The target is a candidate response regulator, CheY, from Nitrospira, possibly a single domain of the protein.

Target sequence: MTDATPAGKPTLLMAEDEEDTASLIRFLLERAGYHVVHASDGHQAQHLIDTLAPPSLVLLDIMLPHVSGLQLLPYIRNKTEWQRVPIIMLTADSSEHDIQQALATGANDYMVKPFNPRELTARLSRFLKVAA

Starting minibinder, 86 residues: SLPARLRAVPVDVYDPAAGQPVRMTFFVVVDADGEVTIEYAAQDANGDYVPPSLELLEAVERELEKRPGPDVQLALREVRELRREQ

Predicted complex (target, then binder):
């Protein structure tokens, strides 16, 4: 059975290979009223970027198998229909180098893993119009 | 002694009050500052989110008591707190 997205329910793309992190993010986003499309590696993420309509937001792990989030970031930004899609990077490392590279390449924000669940919600609200 | 981490602690039990299997998952988050946050979700056999009943929490507690590990102990503490709130 195909689960049709209800009208007005924003779709979020999540590219995250670590299952516990992905499960938490999915739970929080679904509870907040989003439809989540999940890629568990960089190859799946690239395929979804090629085939999906632009989502309302992308959560993109820097460290993905096959194609990294840092490689996917310019790939997304070079796609005309996705140029304005907000991208929040997920990183295990708070080092300024990877964060600055991601922001310079077109990421809109970042979040260090493991993150407080309230931090995820707060950062999403900066880019999504879900409850005033 | 609390390294930063995020762990899911899933528990599959039969919920006697609902008459069906339920998966209750505790998400144990220890952030970089050492703060512990626990989220939880219970899902029926179709994957739909359901509120946990007291009977479900009792079954979950019994299963968690059998399992080792610091994240299981944190989940066990959370289920005991949830039961007290019933």
């Amino acid at each position: 059975m195909t689960d049709a997205t209800p009208a007005g329910k924003p779709t979020l793309l999540m590219a995250e290979d670590e299952e516990d992190t992905a499960s938490l993010i999915r739970f929080l986003l679904e509870r907040a009223g989003y439809h989540v499309v999940h890629a568990s590696d960089g190859h799946q993420a690239q395929h979804l970027i090629d085939t999906l309509a632009p989502p309302s937001l992308v959560l993109l792990d820097i460290m993905l198998p096959h194609v990294s989030g840092l490689q996917l970031l310019p790939y997304i930004r070079n796609k005309t229909e996705w140029q304005r899609v907000p991208i929040i990077m997920l990183t295990a490392d708070s080092s300024e180098h990877d964060i600055q590279q991601a922001l310079a390449t077109g990421a809109n924000d970042y979040m260090v893993k493991p993150f407080n669940p309230r931090e995820l919600t707060a950062r999403l609200s900066r880019f999504l119009k879900v409850a005033a | 002694s609390l390294p930063a981490r995020l762990r899911a602690v899933p528990v599959d039990v039969y919920d006697p009050a609902a008459g069906q299997p339920v998966r209750m998952t505790f998400f144990v988050v220890v952030d970089a500052d050492g703060e512990v946050t626990i989220e939880y979700a219970a899902q029926d056999a179709n994957g739909d989110y359901v509120p946990p009943s007291l009977e479900l929490l009792e079954a979950v507690e019994r299963e968690l008591e059998k399992r080792p590990g610091p994240d299981v102990q944190l989940a066990l503490r959370e289920v005991r707190e949830l039961r007290r709130e019933q």

The site on the target joins a helical stretch, Asp20 to Arg31, with a loop and helix running from Pro114 to Arg118. Nonpolar residues, including Leu24, Phe27, Leu28 and Pro117, lie among charged ones.

All structures and binding effects described here are computed predictions rather than measurements. Each mutant is made from, and compared with, the best design so far, called the incumbent.

## Pro3 and Arg7

Problem: Does changing Pro3 to Ala and Arg7 to Ala leave the binder's affinity intact?

Solution: No, predicted affinity drops, and the starting design remains the incumbent. Loop position 3 has no steady target contact with either residue, and position 7, on the first strand, only grazes target Asp20 before and after. These contacts do not explain the loss.

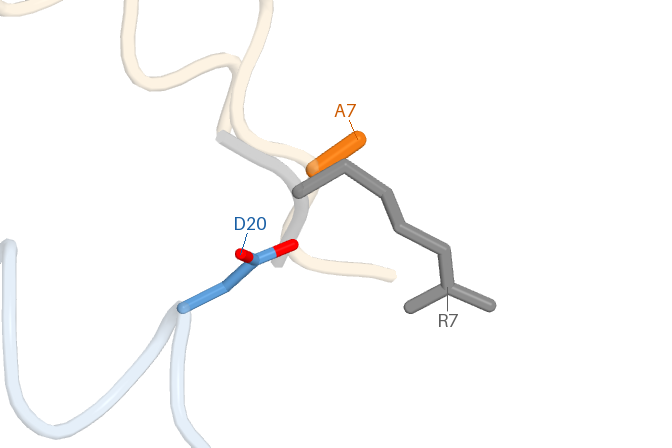
Arg7 to Ala beside target Asp20, with the old side chain gray, the new one orange and the target's residue blue. Only one of the repeated predictions is pictured each time, with dashes for its possible hydrogen bonds; the text follows the consensus of the predictions, so the two can differ.

## Asp31

Problem: Is binding impaired by changing binder Asp31 to Glu?

Solution: No, predicted binding is about the same. On the second strand, Asp only brushes target Pro114 and Asn116, while the longer Glu rests against Asn116 and hydrogen-bonds to it. The added bond brings no clear benefit, and the replacement is not kept.

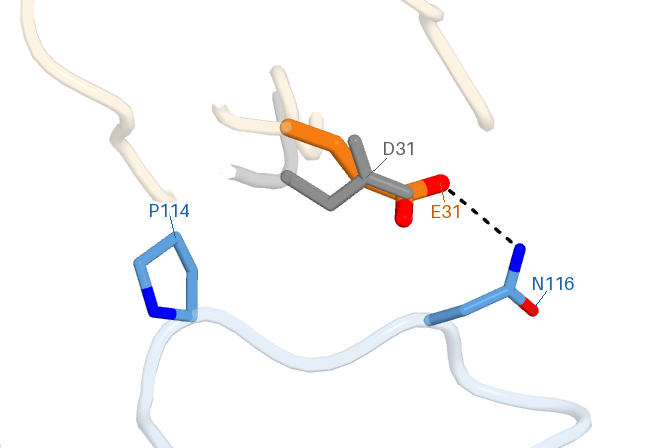
Asp31 to Glu with target Pro114 and Asn116.

## Thr37 and Tyr40

Problem: Would changing Thr37 to Lys and Tyr40 to Phe disrupt binding to the target?

Solution: Yes, predicted binding is badly disrupted, and the incumbent stays. Thr37, on the binder's third strand, lies against target Pro117, while loop residue Tyr40 skims target Phe27. The mutant cannot be placed reliably. A charge may suit the proline poorly, or the tyrosine hydroxyl may matter indirectly.

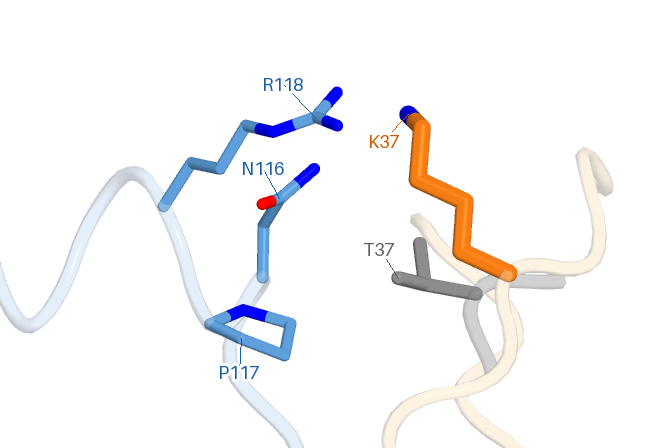
Thr37 to Lys with target Asn116, Pro117 and Arg118.

## Serine at 49

Problem: Does changing Tyr49 to Ser leave the binder's affinity intact?

Solution: No, predicted affinity falls sharply, so Tyr stays. This loop tyrosine lies against target Phe27 and Glu30 and hydrogen-bonds to the latter. With Ser, no dependable binding arrangement emerges, perhaps because it is too short to reach either partner.

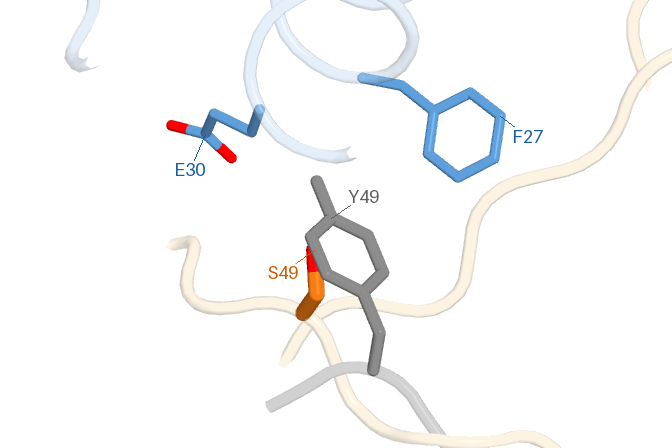
Tyr49 to Ser with target Phe27 and Glu30.

## Arg5 and Tyr40

Problem: Is binding impaired by changing Arg5 to Val and Tyr40 to Phe?

Solution: Yes, predicted binding is severely impaired, and neither replacement is kept. Binder Arg5, on the first strand, only grazes target Pro114, as Tyr40 does target Phe27, yet the mutant's placement becomes uncertain. Both mutants containing Phe40 fare badly, which casts suspicion on it without isolating its effect.

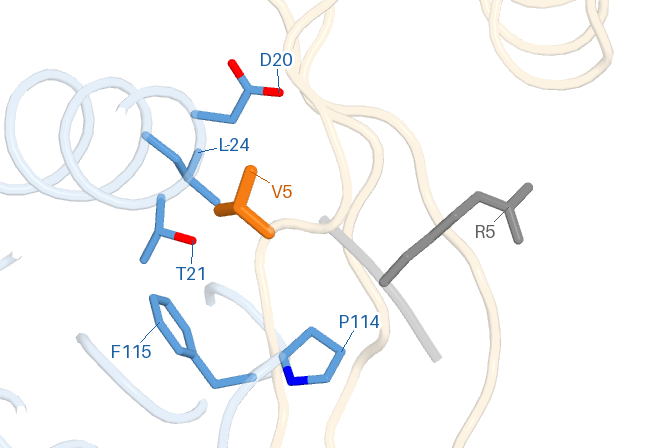
Arg5 to Val, laid onto the earlier design's pose, with target Asp20, Thr21, Leu24, Pro114 and Phe115.

## Arginine at 49

Problem: Would changing binder Tyr49 to Arg disrupt binding?

Solution: Yes, modelled binding is far worse, and the incumbent stands. Tyrosine's contacts with target Phe27 and Glu30 give way to an unresolved interface. Arg could in principle pair with Glu30, but opposite charge appears to be no substitute for the ring.

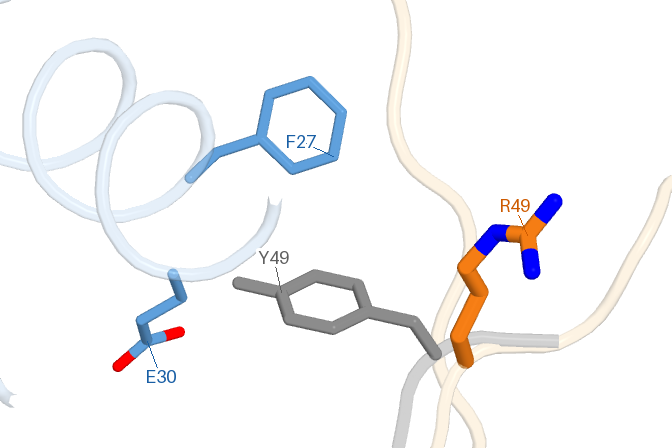
Tyr49 to Arg, laid onto the earlier design's pose, with target Phe27 and Glu30.

## Phe27 and Glu39

Problem: Does changing binder Phe27 to Tyr and Glu39 to Leu leave affinity intact?

Solution: No, predicted affinity drops steeply, and both are discarded. On the second strand, Tyr27 retains contact with target Ser23, Leu24 and Phe27 and adds hydrogen bonds to Ser23. On the third, Leu39 keeps target Leu28 and Pro117, trades Leu24 for Phe27, and loses the salt bridge to target Arg31. That loss may outweigh the new bonds, though either replacement could be responsible.

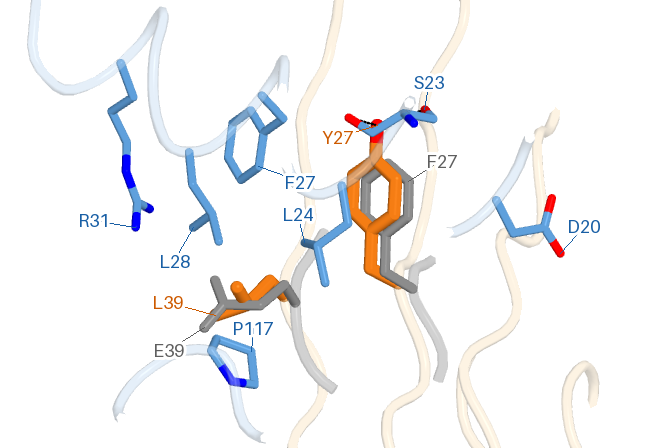
Glu39 to Leu and Phe27 to Tyr with target Asp20, Ser23, Leu24, Phe27, Leu28, Arg31 and Pro117.

## Ala4 and Tyr49

Problem: Is binding impaired by changing Ala4 to Gly and Tyr49 to Phe?

Solution: Yes, predicted binding is impaired, and the incumbent stays. Ala4, in a binder loop, rests on target Pro114, which Gly hardly reaches. Phe49 still meets target Phe27 and Glu30 but lacks the hydroxyl for the hydrogen bond. Either loss could account for the decline.

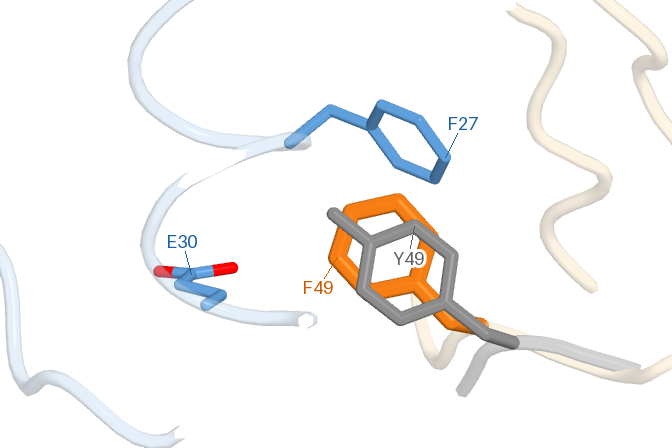
Tyr49 to Phe with target Phe27 and Glu30.

## Methionine at 49

Problem: Would changing binder Tyr49 to Met disrupt binding?

Solution: Yes, computed binding weakens, so Tyr stays. Met holds on to target Phe27 but loses both packing and hydrogen bonding with Glu30. Its nonpolar bulk may explain why it costs less than Ser or Arg.

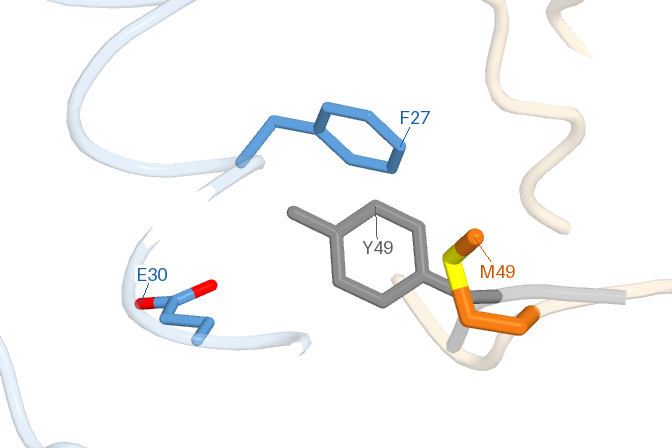
Tyr49 to Met with target Phe27 and Glu30.

## Arg7 and Asp31

Problem: Does changing Arg7 to Tyr and Asp31 to Trp leave the binder's affinity intact?

Solution: No, predicted affinity is far lower, and neither is kept. Arg7 brushes target Asp20, and Asp31 brushes target Pro114 and Asn116, whereas the mutant has no trustworthy placement. Large rings may fit these margins poorly, but the contacts cannot settle the cause.

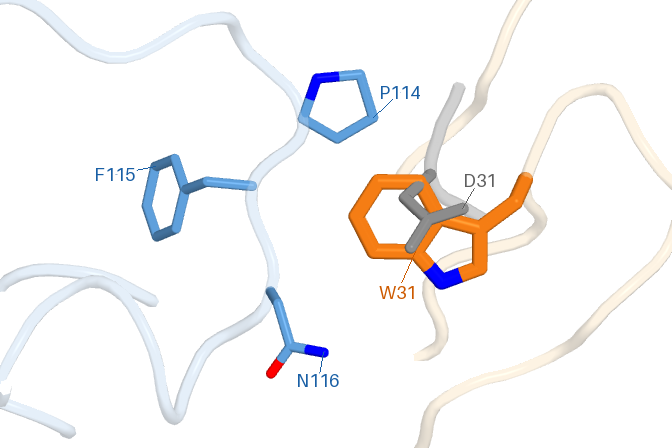
Asp31 to Trp with target Pro114, Phe115 and Asn116.

## Ala8 and Val29

Problem: Is binding impaired by changing binder Ala8 to Lys and Val29 to Asp?

Solution: Yes, modelled binding suffers greatly, and the incumbent stands. Ala8, on the first strand, sits against target Asp20 and bonds to it through the backbone. Val29, on the second, meets target Pro117. How the mutant would dock is unclear; Lys may crowd its site, and Asp may be costly to bury against proline.

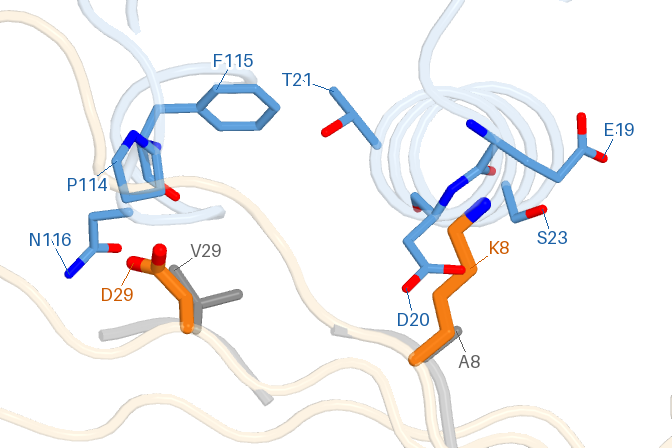
Ala8 to Lys and Val29 to Asp, laid onto the earlier design's pose, with target Glu19, Asp20, Thr21, Ser23, Pro114, Phe115 and Asn116.

## Ala4 and Thr37

Problem: Would changing binder Ala4 to Trp and Thr37 to Leu disrupt binding?

Solution: Yes, predicted binding is much weaker, and both are dropped. Trp4 keeps alanine's contact with target Pro114, and Leu37 keeps target Pro117 while adding Asn116. The contacts leave the loss unexplained.

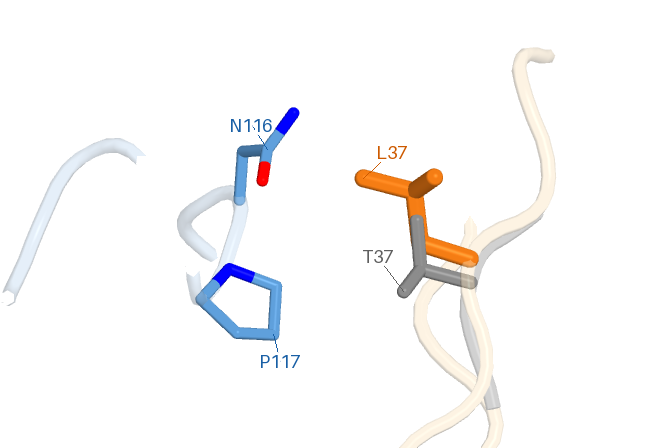
Thr37 to Leu with target Asn116 and Pro117.

## Ala41

Problem: Does changing Ala41 to Pro leave the binder's affinity intact?

Solution: Predicted affinity actually increases, and this mutant becomes the incumbent. Either residue at this loop position rests on target Phe27. That ring now also meets binder Glu39 but loses binder Phe27, while binder Val29 leaves target Pro117. Proline may stiffen the loop or fit the aromatic face more snugly.

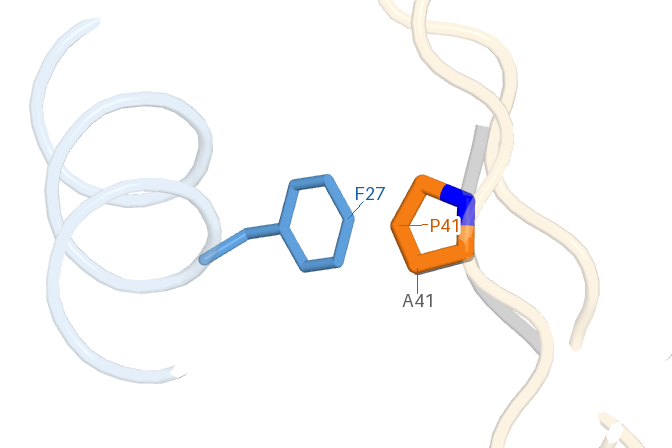
Ala41 to Pro with target Phe27.

## Glu39

Problem: Is binding impaired by changing binder Glu39 to Trp?

Solution: Yes, predicted binding is heavily impaired, so Glu stays. Trp covers the same target residues, Leu24, Phe27, Leu28 and Pro117, but forfeits the salt bridge to Arg31. Binder Thr37 also loses target Pro117. Extra nonpolar surface apparently cannot replace the charge pair.

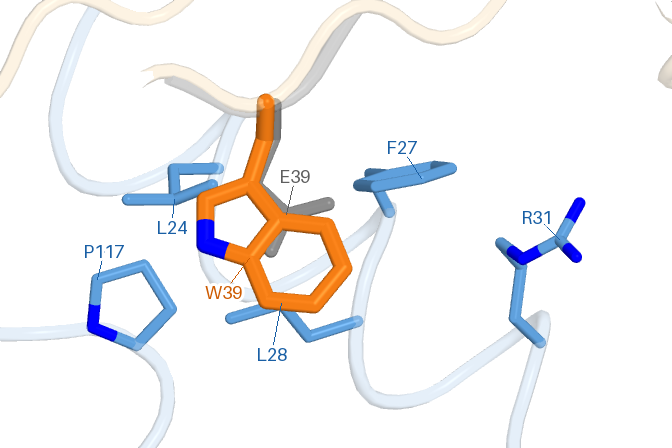
Glu39 to Trp with target Leu24, Phe27, Leu28, Arg31 and Pro117.

## Ala4 and Glu39

Problem: Would changing binder Ala4 to Leu and Glu39 to Tyr disrupt binding?

Solution: Yes, computed binding is far worse, and the incumbent stays. Tyr39 preserves glutamate's packing but not its bridge to target Arg31, a plausible cause, while Leu4 loosens the contact with target Pro114. Binder Pro3 gains target Pro114 and Phe115, binder Val29 takes over from Thr37 on target Pro117, and binder Leu6 loses target Asp20.

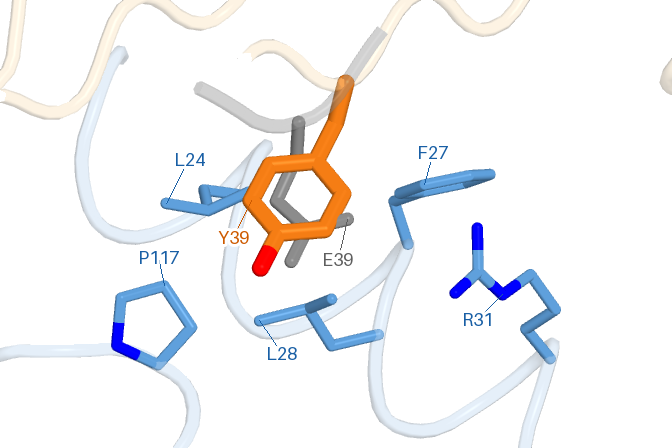
Glu39 to Tyr with target Leu24, Phe27, Leu28, Arg31 and Pro117.

## Arg5 and Asp33

Problem: Does changing Arg5 to Gly and Asp33 to Ser leave the binder's affinity intact?

Solution: Predicted affinity in fact rises, and both replacements are kept. Position 5 still only skims target Pro114, and loop position 33 has no steady contact either way. Elsewhere, packing is gained between binder Phe27 and target Asp20, and between binder Tyr49 and target Glu30. Binder Ala4 loses target Pro114, and Ala8 loses its backbone bond to target Asp20. The benefit may be indirect, and neither replacement can be credited alone.

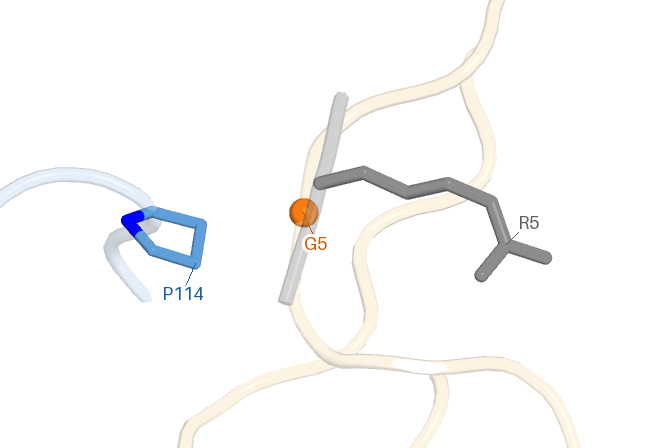
Arg5 to Gly with target Pro114.

## What the target favors

The best design combines Arg5 to Gly, Asp33 to Ser and Ala41 to Pro. Its predicted binding is far better than the starting design's, and its interface is modelled with confidence.

Final sequence: SLPAGLRAVPVDVYDPAAGQPVRMTFFVVVDASGEVTIEYPAQDANGDYVPPSLELLEAVERELEKRPGPDVQLALREVRELRREQ

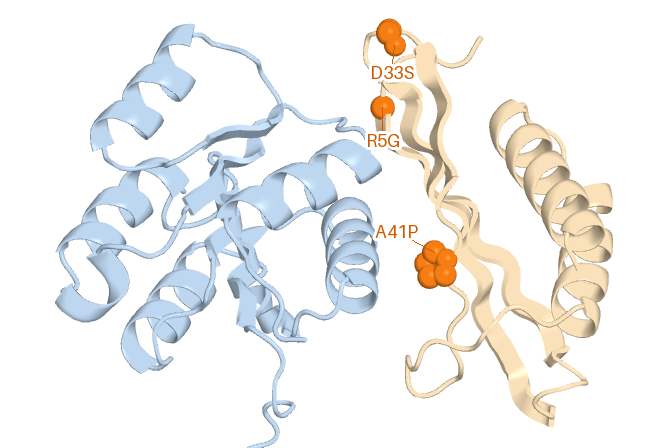
The final complex, with the target pale blue, the binder pale orange and side chains that differ from the start as orange spheres.

The predictions favor Glu at binder position 39, where it lies across the target's nonpolar patch and pairs with Arg31. They favor Tyr at 49, offering a ring to target Phe27 and a hydrogen bond to Glu30, and Pro over Ala at 41, against that same phenylalanine.

Binder Leu6, Ala8 and Phe27 supply nonpolar packing along the target helix from Asp20 to Leu24. Compact binder Thr37 meets target Pro117, and acidic binder Glu35 forms a salt bridge with target Arg118. None of these is varied alone, so their requirements are less certain.

The predictions disfavor neutral residues such as Leu, Trp or Tyr at 39, and loss of the ring at 49. More tentatively, since the evidence comes from paired replacements, they discourage Phe at 40, bulk at 4 and 37, large rings at 7 and 31, and charge at 8 and 29. Overall, they favor keeping the polar partnerships beside the nonpolar patch over simply adding bulk.